Designing an antibody Fv against a PEGA domain-containing protein

The target was a PEGA domain-containing protein from Pseudomonadota: MEYVKITFPTNRLVYIDGEQNGCTNEVLRVDAGSHIFELGNLENYRPSSRKVLVQDTTVLEPLEIAFYRKDA

The starting Fv, with its heavy chain (HC) and light chain (LC) each numbered sequentially, was: VH: QVQLVQSGAEVKKPGASVKVSCKASGYTSTNYLMHWVRQAPGQGLEWMGWIDFDNGTTNYTQMFQGRVTMTRDTSISTAYMEVSRLRSDDTAVYYCARDIGEVIVSHYFPVWGKGTTVTVSS VL: QSALTQPPSASGSPGQSVTISCTGTSSEVVDFDLVSWYQQHPGKAPKLMIYEASKRASGVPDRFSGSKSGNTASLTVSGLQAEDEADYYCSSKLEGLKYVFGGGTKLTVL

Predicted complex (target, then binder):
Amino acid sequence: MEYVKITFPTNRLVYIDGEQNGCTNEVLRVDAGSHIFELGNLENYRPSSRKVLVQDTTVLEPLEIAFYRKDA
Amino acid sequence: QVQLVQSGAEVKKPGASVKVSCKASGYTSTNYLMHWVRQAPGQGLEWMGWIDFDNGTTNYTQMFQGRVTMTRDTSISTAYMEVSRLRSDDTAVYYCARDIGEVIVSHYFPVWGKGTTVTVSS
Amino acid sequence: QSALTQPPSASGSPGQSVTISCTGTSSEVVDFDLVSWYQQHPGKAPKLMIYEASKRASGVPDRFSGSKSGNTASLTVSGLQAEDEADYYCSSKLEGLKYVFGGGTKLTVL
Repeated sequence: MEYVKITFPTNRLVYIDGEQNGCTNEVLRVDAGSHIFELGNLENYRPSSRKVLVQDTTVLEPLEIAFYRKDA
Repeated sequence: QVQLVQSGAEVKKPGASVKVSCKASGYTSTNYLMHWVRQAPGQGLEWMGWIDFDNGTTNYTQMFQGRVTMTRDTSISTAYMEVSRLRSDDTAVYYCARDIGEVIVSHYFPVWGKGTTVTVSS
Repeated sequence: QSALTQPPSASGSPGQSVTISCTGTSSEVVDFDLVSWYQQHPGKAPKLMIYEASKRASGVPDRFSGSKSGNTASLTVSGLQAEDEADYYCSSKLEGLKYVFGGGTKLTVL
């Protein structure tokens, strides 16, 4: 059981491997291994998705995965 | 140079299953999505789903949920797509296609197999 | 109905320009920065022509160009040649890492 925190200036849905799983700026639970992360609403964020190997995390030290606004 | 080599044409009866293979050659990485796209005679392209060749996770369109199974064998660089409970309207050419994403998933298909014709007739 | 709508046909004379549209429906959110275009000749697999709205795939002539504006992507074929007669499909990503194709446009060279 691993922990990630997808960061973005606003709260959006998070998709993990194409399945809806929580929101940005929350600590989320995920299995160890590679996962594809993307946001909901598809607009005004970059990159469009990220494939990230998740390992060696804790709830107190989750892996942070950043997304940014396209217009920033 | 990446090529996708698909298995040969299949003729099936309604109610049967078909399993199409797609072998990737000229590329040894497992870090990609393999997509399956079908095209009924005289019709457009229809996306069916993908399999992550690295970890085996799958994502199917809702229409095919429960009838399609995608698998892969990394030791021979081959993806498989199986459709169960075949109907006559499953008659189509089935293509495999892949992205080129390593770190960022690309959302387009630069490499396509030549297609596998599946005919479902009584 | 697909989340992407294309005209069923388009035509032009040799040397002219033709533009094929790809318009989002209200049923699904489509990222038009990620639209790609495919050419398909009869009996052949689709061939990637344009990706990420406006980038040409390797080996594609510069007379093929892509653009987007609002809820519409466009493929323009200039200097039309006989071999451009084919079916053309747009595609993009949907939420949840799913994908869609437009219904296709048959381009006829007159």

All structures and binding outcomes described here were predicted by computation, not measured.

The first variant combined LC V29D, L34H and E95K, and was predicted to bind more weakly than its parent, the starting design. LC E95 had hydrogen-bonded to target Y15 and the N41 backbone, LC V29 had rested against target L42, and LC L34 had grazed target S48. The variant could not be placed reliably, but reversing one charge and putting another beside a leucine may have spoiled this patch.

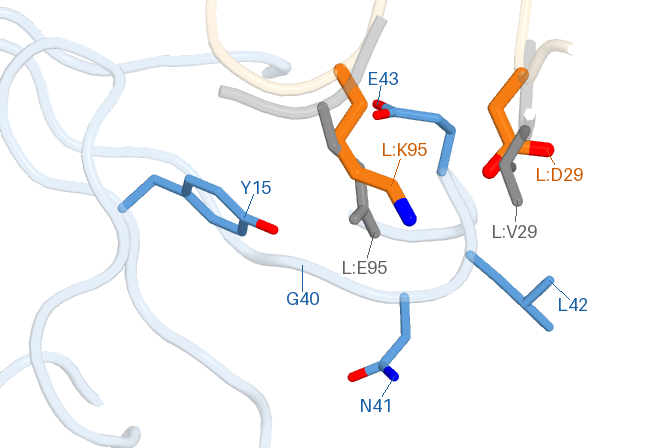
LC E95K and V29D near target Y15, N41 and L42, with old side chains gray, new ones orange and target residues blue. In every panel, a dashed line is a polar contact in that particular model; only those that persist from model to model count as bonds in the text.

LC L94I with E95Q was predicted to be neutral, so the parent stayed. The glutamine lost the hydrogen bond to target Y15 but still lay against the ring, and it bonded to the backbone of target L39 and N41. LC I94 made no lasting contact. A negative charge at LC 95 therefore seemed dispensable.

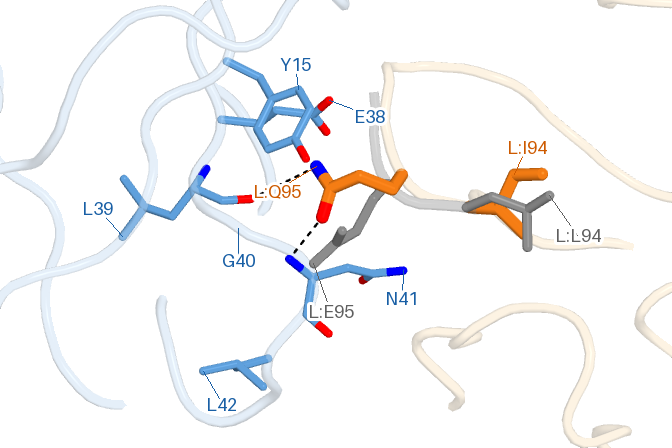
LC E95Q and L94I beside target Y15, L39, N41 and L42.

Computed binding went down sharply with HC N55R plus LC D31S and L97F. In the parent, HC N55 bonded to the target S34 backbone, LC D31 formed a salt bridge with target K70, and LC L97 fitted against target I36 and E38. No dependable complex emerged, leaving both the lost charge and the added bulk as possible causes.

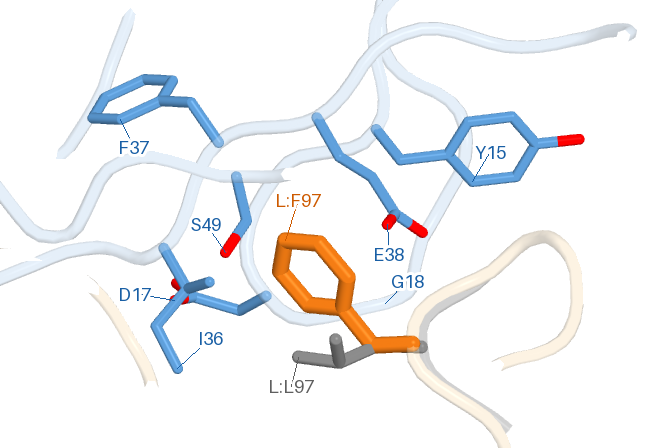
LC L97F among target Y15, D17, I36 and E38.

HC N31Y, W50N and E102Y together made a far poorer predicted binder. HC N31 had hydrogen-bonded to target K51 and HC W50 had leaned on target D17, while HC E102 had no steady partner. The new binding arrangement was uncertain, though a small asparagine could hardly have replaced tryptophan's broad surface.

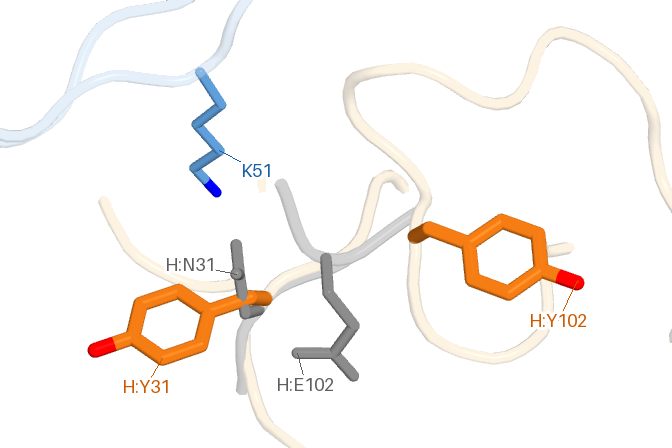
HC N31Y and E102Y near target K51, overlaid on the parent's pose.

The pair HC D54Y and V103E was predicted to strengthen binding, and this variant became the parent. HC D54 had only brushed the target, whereas the tyrosine settled against target G33 and S34, small residues that plausibly left room for a ring. HC 103 stayed at the fringe of target K51. Nearby, HC N31 rearranged its hydrogen bonds and gained one to target S34, and HC D52 lost its salt bridge to target K51. The contacts pointed to the tyrosine, although it was not tested alone.

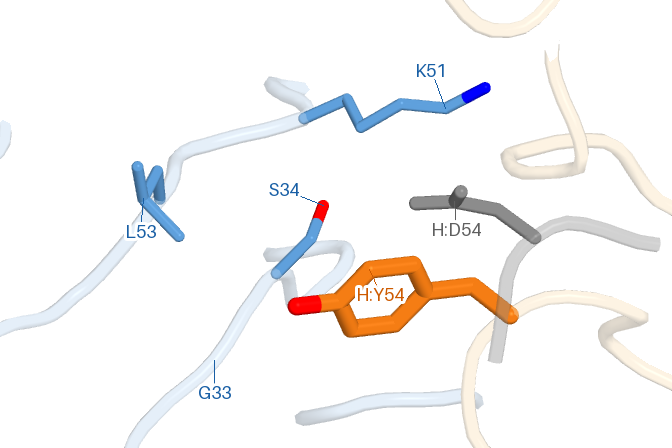
HC D54Y beside target G33, S34 and K51.

Combining HC E103W with LC L94M and E95T left computed binding about level, and none was kept. The tryptophan spread over target S34, K51 and L53. LC T95 still touched target Y15 but lacked the glutamate's hydrogen bonds and its reach to target G40 and L42, and LC M94 had no stable contact. LC D31 also came close to the like-charged target E43. Gains and losses may have cancelled.

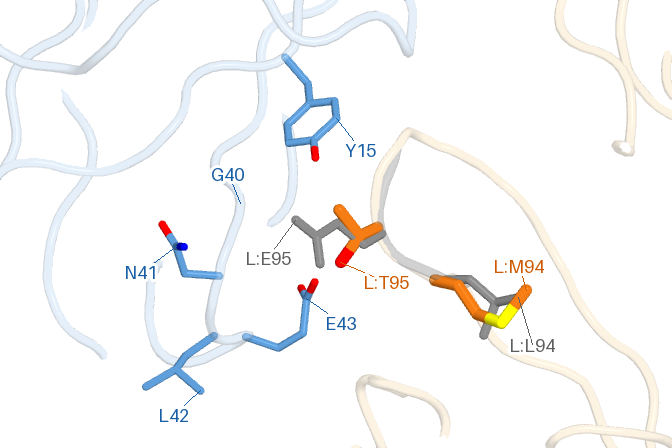
LC E95T and L94M near target Y15, G40, N41 and L42.

A variant carrying HC D52Y, HC T57I and LC L97G was predicted to bind more tightly, and all three were carried forward. HC D52 had sat near another acid, target D17. Tyrosine removed that likely repulsion, hydrogen-bonded to target S34 and packed against target H35 and I36. Target D17 gained closer contact with HC I57 and a hydrogen bond from HC N55. LC G97 gave up the leucine's packing but preserved the backbone hydrogen bond to target E38. A better fit around the HC loop seemed the likeliest explanation.

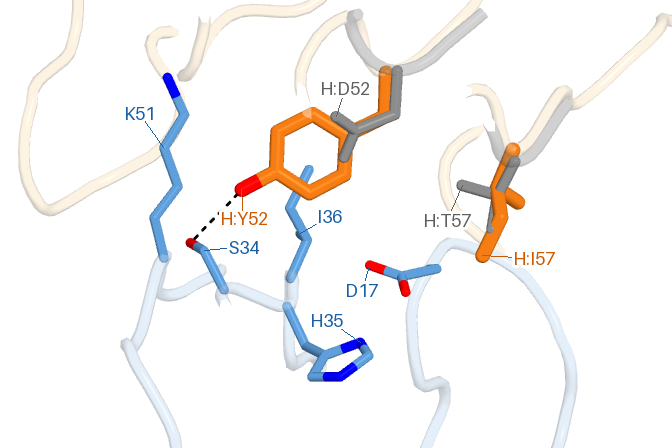
HC D52Y and T57I with target D17, S34, H35 and I36.

HC Y52L and D99P with LC D33S were predicted to be strongly deleterious. They removed the new ring and the acids of two salt bridges, HC D99 to target K51 and LC D33 to target K70. Proline may also have reshaped its loop. Without a credible model of the complex, these effects could not be separated.

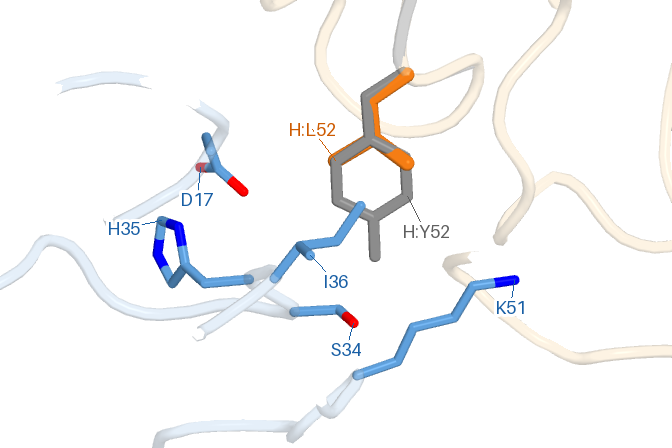
HC Y52L near target S34, H35 and I36, overlaid on the parent's pose.

With LC V29L and G96S, computed binding fell steeply. LC V29 had lain against target L42, a contact the leucine did not hold. LC G96 had skimmed target Y15, G18 and E38, and the serine pressed more closely on Y15. These modest changes did not readily explain so large a drop. Perhaps the loop needed a backbone shape that glycine adopts more easily.

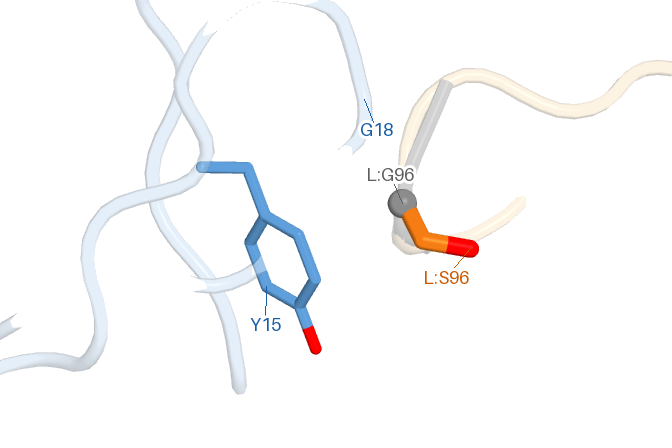
LC G96S beside target Y15 and G18.

HC I100T, HC I104S and LC E28D produced a better predicted binder, which became the parent. HC 100 had no steady contact before or after. HC 104 traded packing against target P47 for a light touch on target K51, and LC D28 just reached target N41, L42 and E43. Target K51 gained packing from HC N31 but lost its bonds to HC D99 and E103. The contacts did not account for the improvement, though smaller, polar residues may have let the HC loop settle more comfortably.

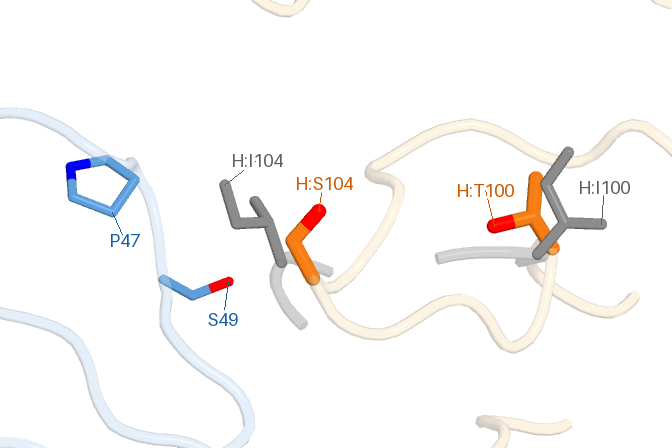
HC I104S and I100T near target P47 and S49.

The substitutions LC S27L, K93Q and G97E were predicted to weaken binding greatly. In the parent, target E38 was held by a salt bridge from LC K93 and a hydrogen bond from the LC G97 backbone, while LC S27 only grazed target L42 and E43. The variant's position on the target was uncertain, but taking away that glutamate's positive partner and setting another acid beside it probably turned attraction into repulsion.

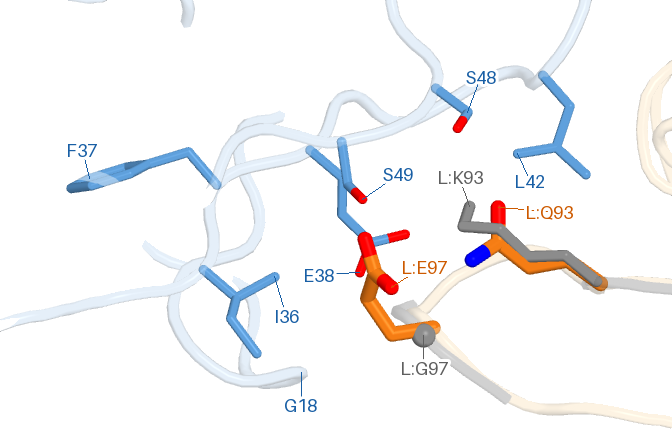
LC G97E and K93Q near target I36 and E38, overlaid on the parent's pose.

The combination of HC Y54D, HC P110D and LC V29P was predicted to be neutral and was not adopted. HC D54 lost the ring's contact with target G33 but hydrogen-bonded to target S34, as HC Y52 ceased to do so. HC N55 gained a bond to that serine's backbone, so polar contacts may have partly made up for lost packing. HC D110 had no firm partner, LC 29 remained marginal at target L42, and LC D31 lost its salt bridge to target K70.

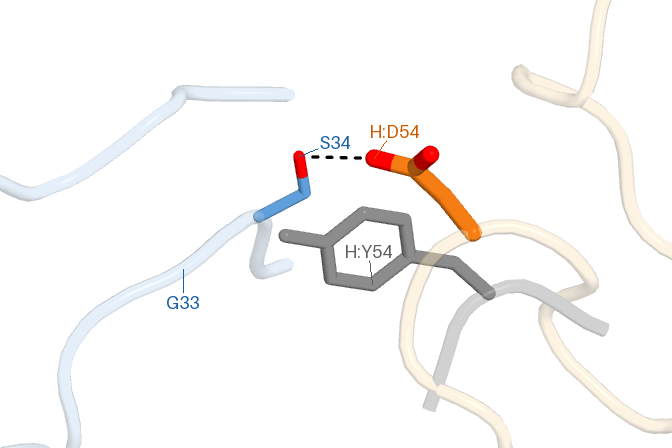
HC Y54D beside target G33 and S34.

Pairing HC Y32S with Y54D gave a poorer predicted binder. The aspartate again left target G33 and took over the hydrogen bond to target S34 from HC Y52. HC 32, previously without a steady contact, now brushed target K51, and LC G97 lost its backbone bond to target E38. Restored bonds from HC D99 and E103 to target K51 apparently did not compensate.

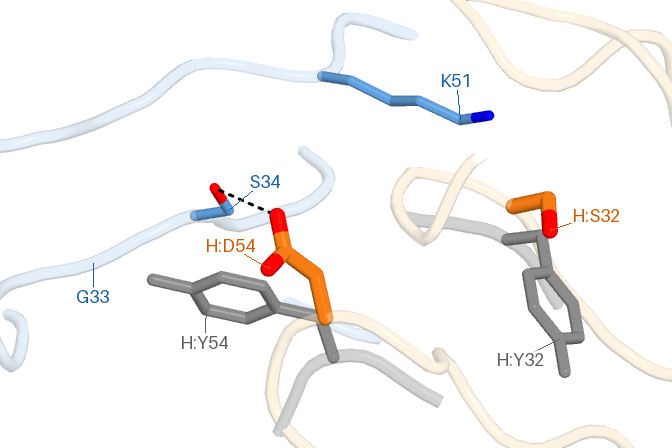
HC Y54D and Y32S near target G33, S34 and K51.

LC V29P and F32Y made little difference to computed binding, and the parent was retained. The proline skimmed target L42 as valine had, and neither ring at LC 32 engaged the target. The HC gained bonds to target K51 and S49, which may have balanced the loss of HC N31's packing against target K51 and LC G97's bond to target E38.

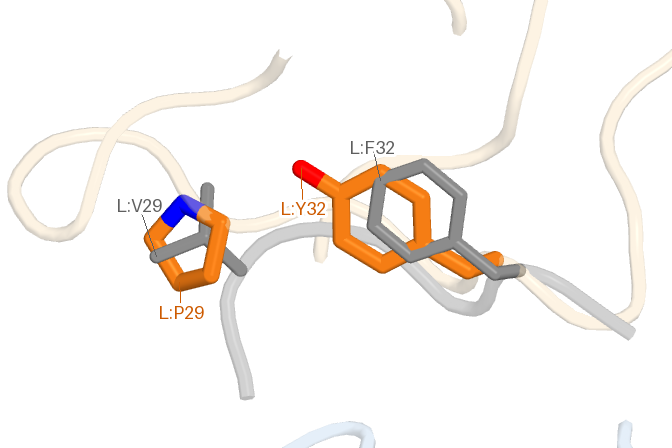
LC V29P and F32Y, with no target residue close enough to be drawn.

A variant joining HC Y32S and Y54D with LC V29P was predicted to bind about as tightly as the parent, and was not kept. HC D54 once more exchanged contact with target G33 for a hydrogen bond to target S34, and HC S32 just reached target K51. Since the HC pair alone had been predicted to be deleterious, the proline appeared to offset its cost. Its faint contact with target L42 did not show how, although this time LC G97 kept its bond to target E38 while LC D31 lost its salt bridge to target K70.

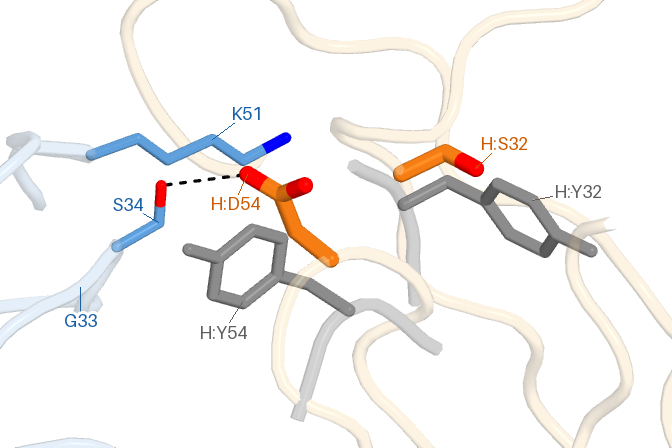
HC Y54D and Y32S with target G33, S34 and K51.

Computed binding went far down with HC W50Y, HC G101Q and LC D33Q. The tryptophan had covered target D17 and G18, which the smaller tyrosine scarcely reached. LC Q33 still met target K70, but through a hydrogen bond and packing in place of a salt bridge. HC 101 stayed at the edge of target K51. The lost ring surface and lost charge were both plausible causes.

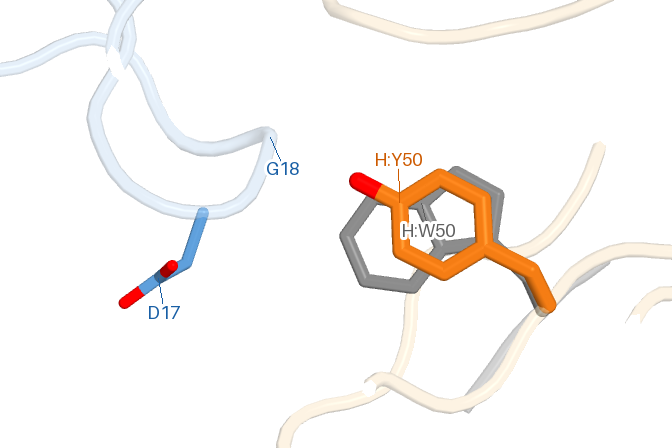
HC W50Y beside target D17 and G18.

HC N31W with LC K93S was predicted to be highly deleterious. HC N31 had nestled against target K51 and bonded to it through its own backbone, and LC K93 had paired with target E38. No trustworthy complex was obtained. Tryptophan may have been too large for its site, and serine could not supply the lysine's charge.

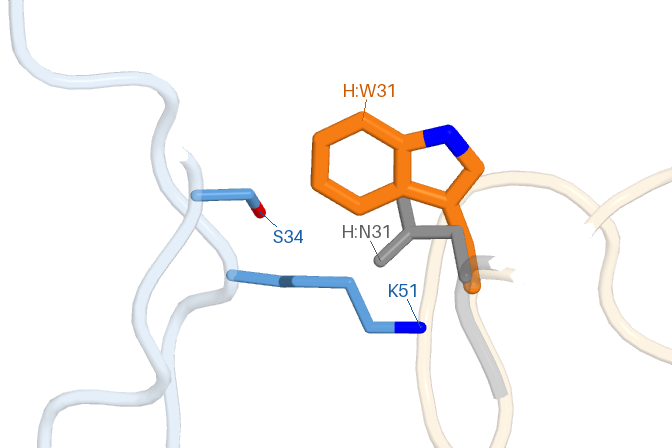
HC N31W near target S34 and K51, overlaid on the parent's pose.

With HC Y52L and Y54D, the Fv was predicted to bind much more weakly. Leucine kept contact with target I36 but lost target H35 and the hydrogen bond to target S34. HC D54 bonded to that serine without packing against it or target G33, and HC N55 shifted from target D17 to the S34 backbone. Other variants with HC Y54D had cost less or nothing, which suggested that the ring at HC 52 mattered more.

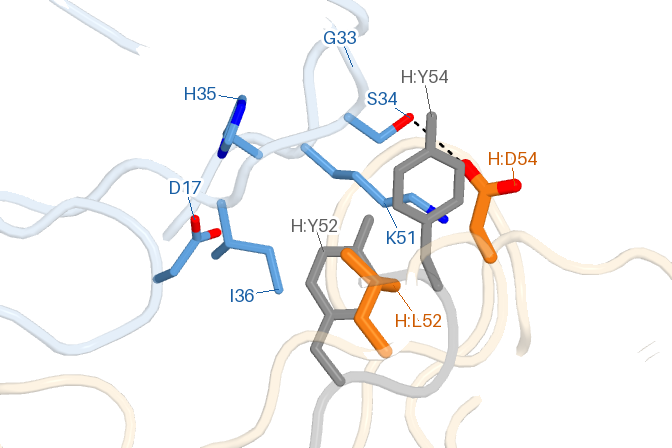
HC Y52L and Y54D among target D17, G33, S34, H35 and I36.

The best design overall carried HC D52Y, D54Y, T57I, I100T, V103E and I104S with LC E28D and L97G. It was a far better predicted binder than the start, with a confidently modelled interface: VH: QVQLVQSGAEVKKPGASVKVSCKASGYTSTNYLMHWVRQAPGQGLEWMGWIYFYNGITNYTQMFQGRVTMTRDTSISTAYMEVSRLRSDDTAVYYCARDTGEESVSHYFPVWGKGTTVTVSS VL: QSALTQPPSASGSPGQSVTISCTGTSSDVVDFDLVSWYQQHPGKAPKLMIYEASKRASGVPDRFSGSKSGNTASLTVSGLQAEDEADYYCSSKLEGGKYVFGGGTKLTVL

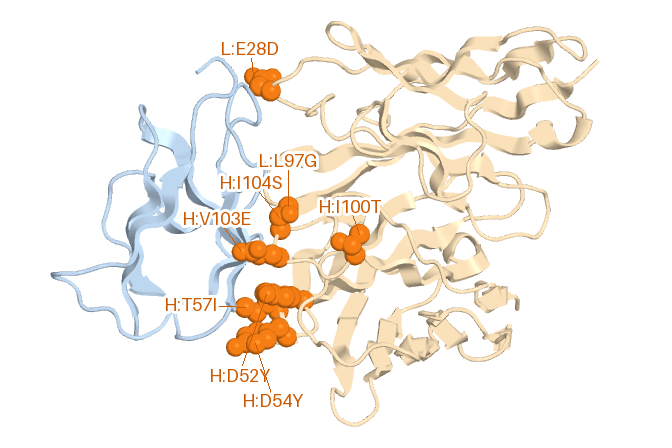
The whole final complex, with the target pale blue, the binder pale orange and side chains that differ from the start as orange spheres.

Because substitutions came in groups, the preferences at single positions remained inferences. On the HC, the predictions favored aromatic rings: tyrosine at 52 against target S34, H35 and I36, tryptophan at 50 over target D17 and G18, and, less strictly, tyrosine at 54 beside target G33. They also favored uncharged neighbors for target D17, such as HC N55 and I57, a compact residue at HC 31 beside target K51, and possibly small polar residues at HC 100 and 104.

On the LC, the predictions favored complementary charges, with lysine at 93 for target E38 and aspartate at 33 for target K70, while the salt bridge from LC D31 seemed more expendable. Glycine suited LC 96 and sufficed at LC 97, where the backbone made the bond, and LC 95 accepted an acidic or neutral polar side chain against target Y15. The predictions argued against shrinking the rings at HC 50 and 52, removing the charges at LC 33 and 93, adding a large ring at HC 31 or LC 97, and placing a lysine at LC 95 or an acid next to target E38.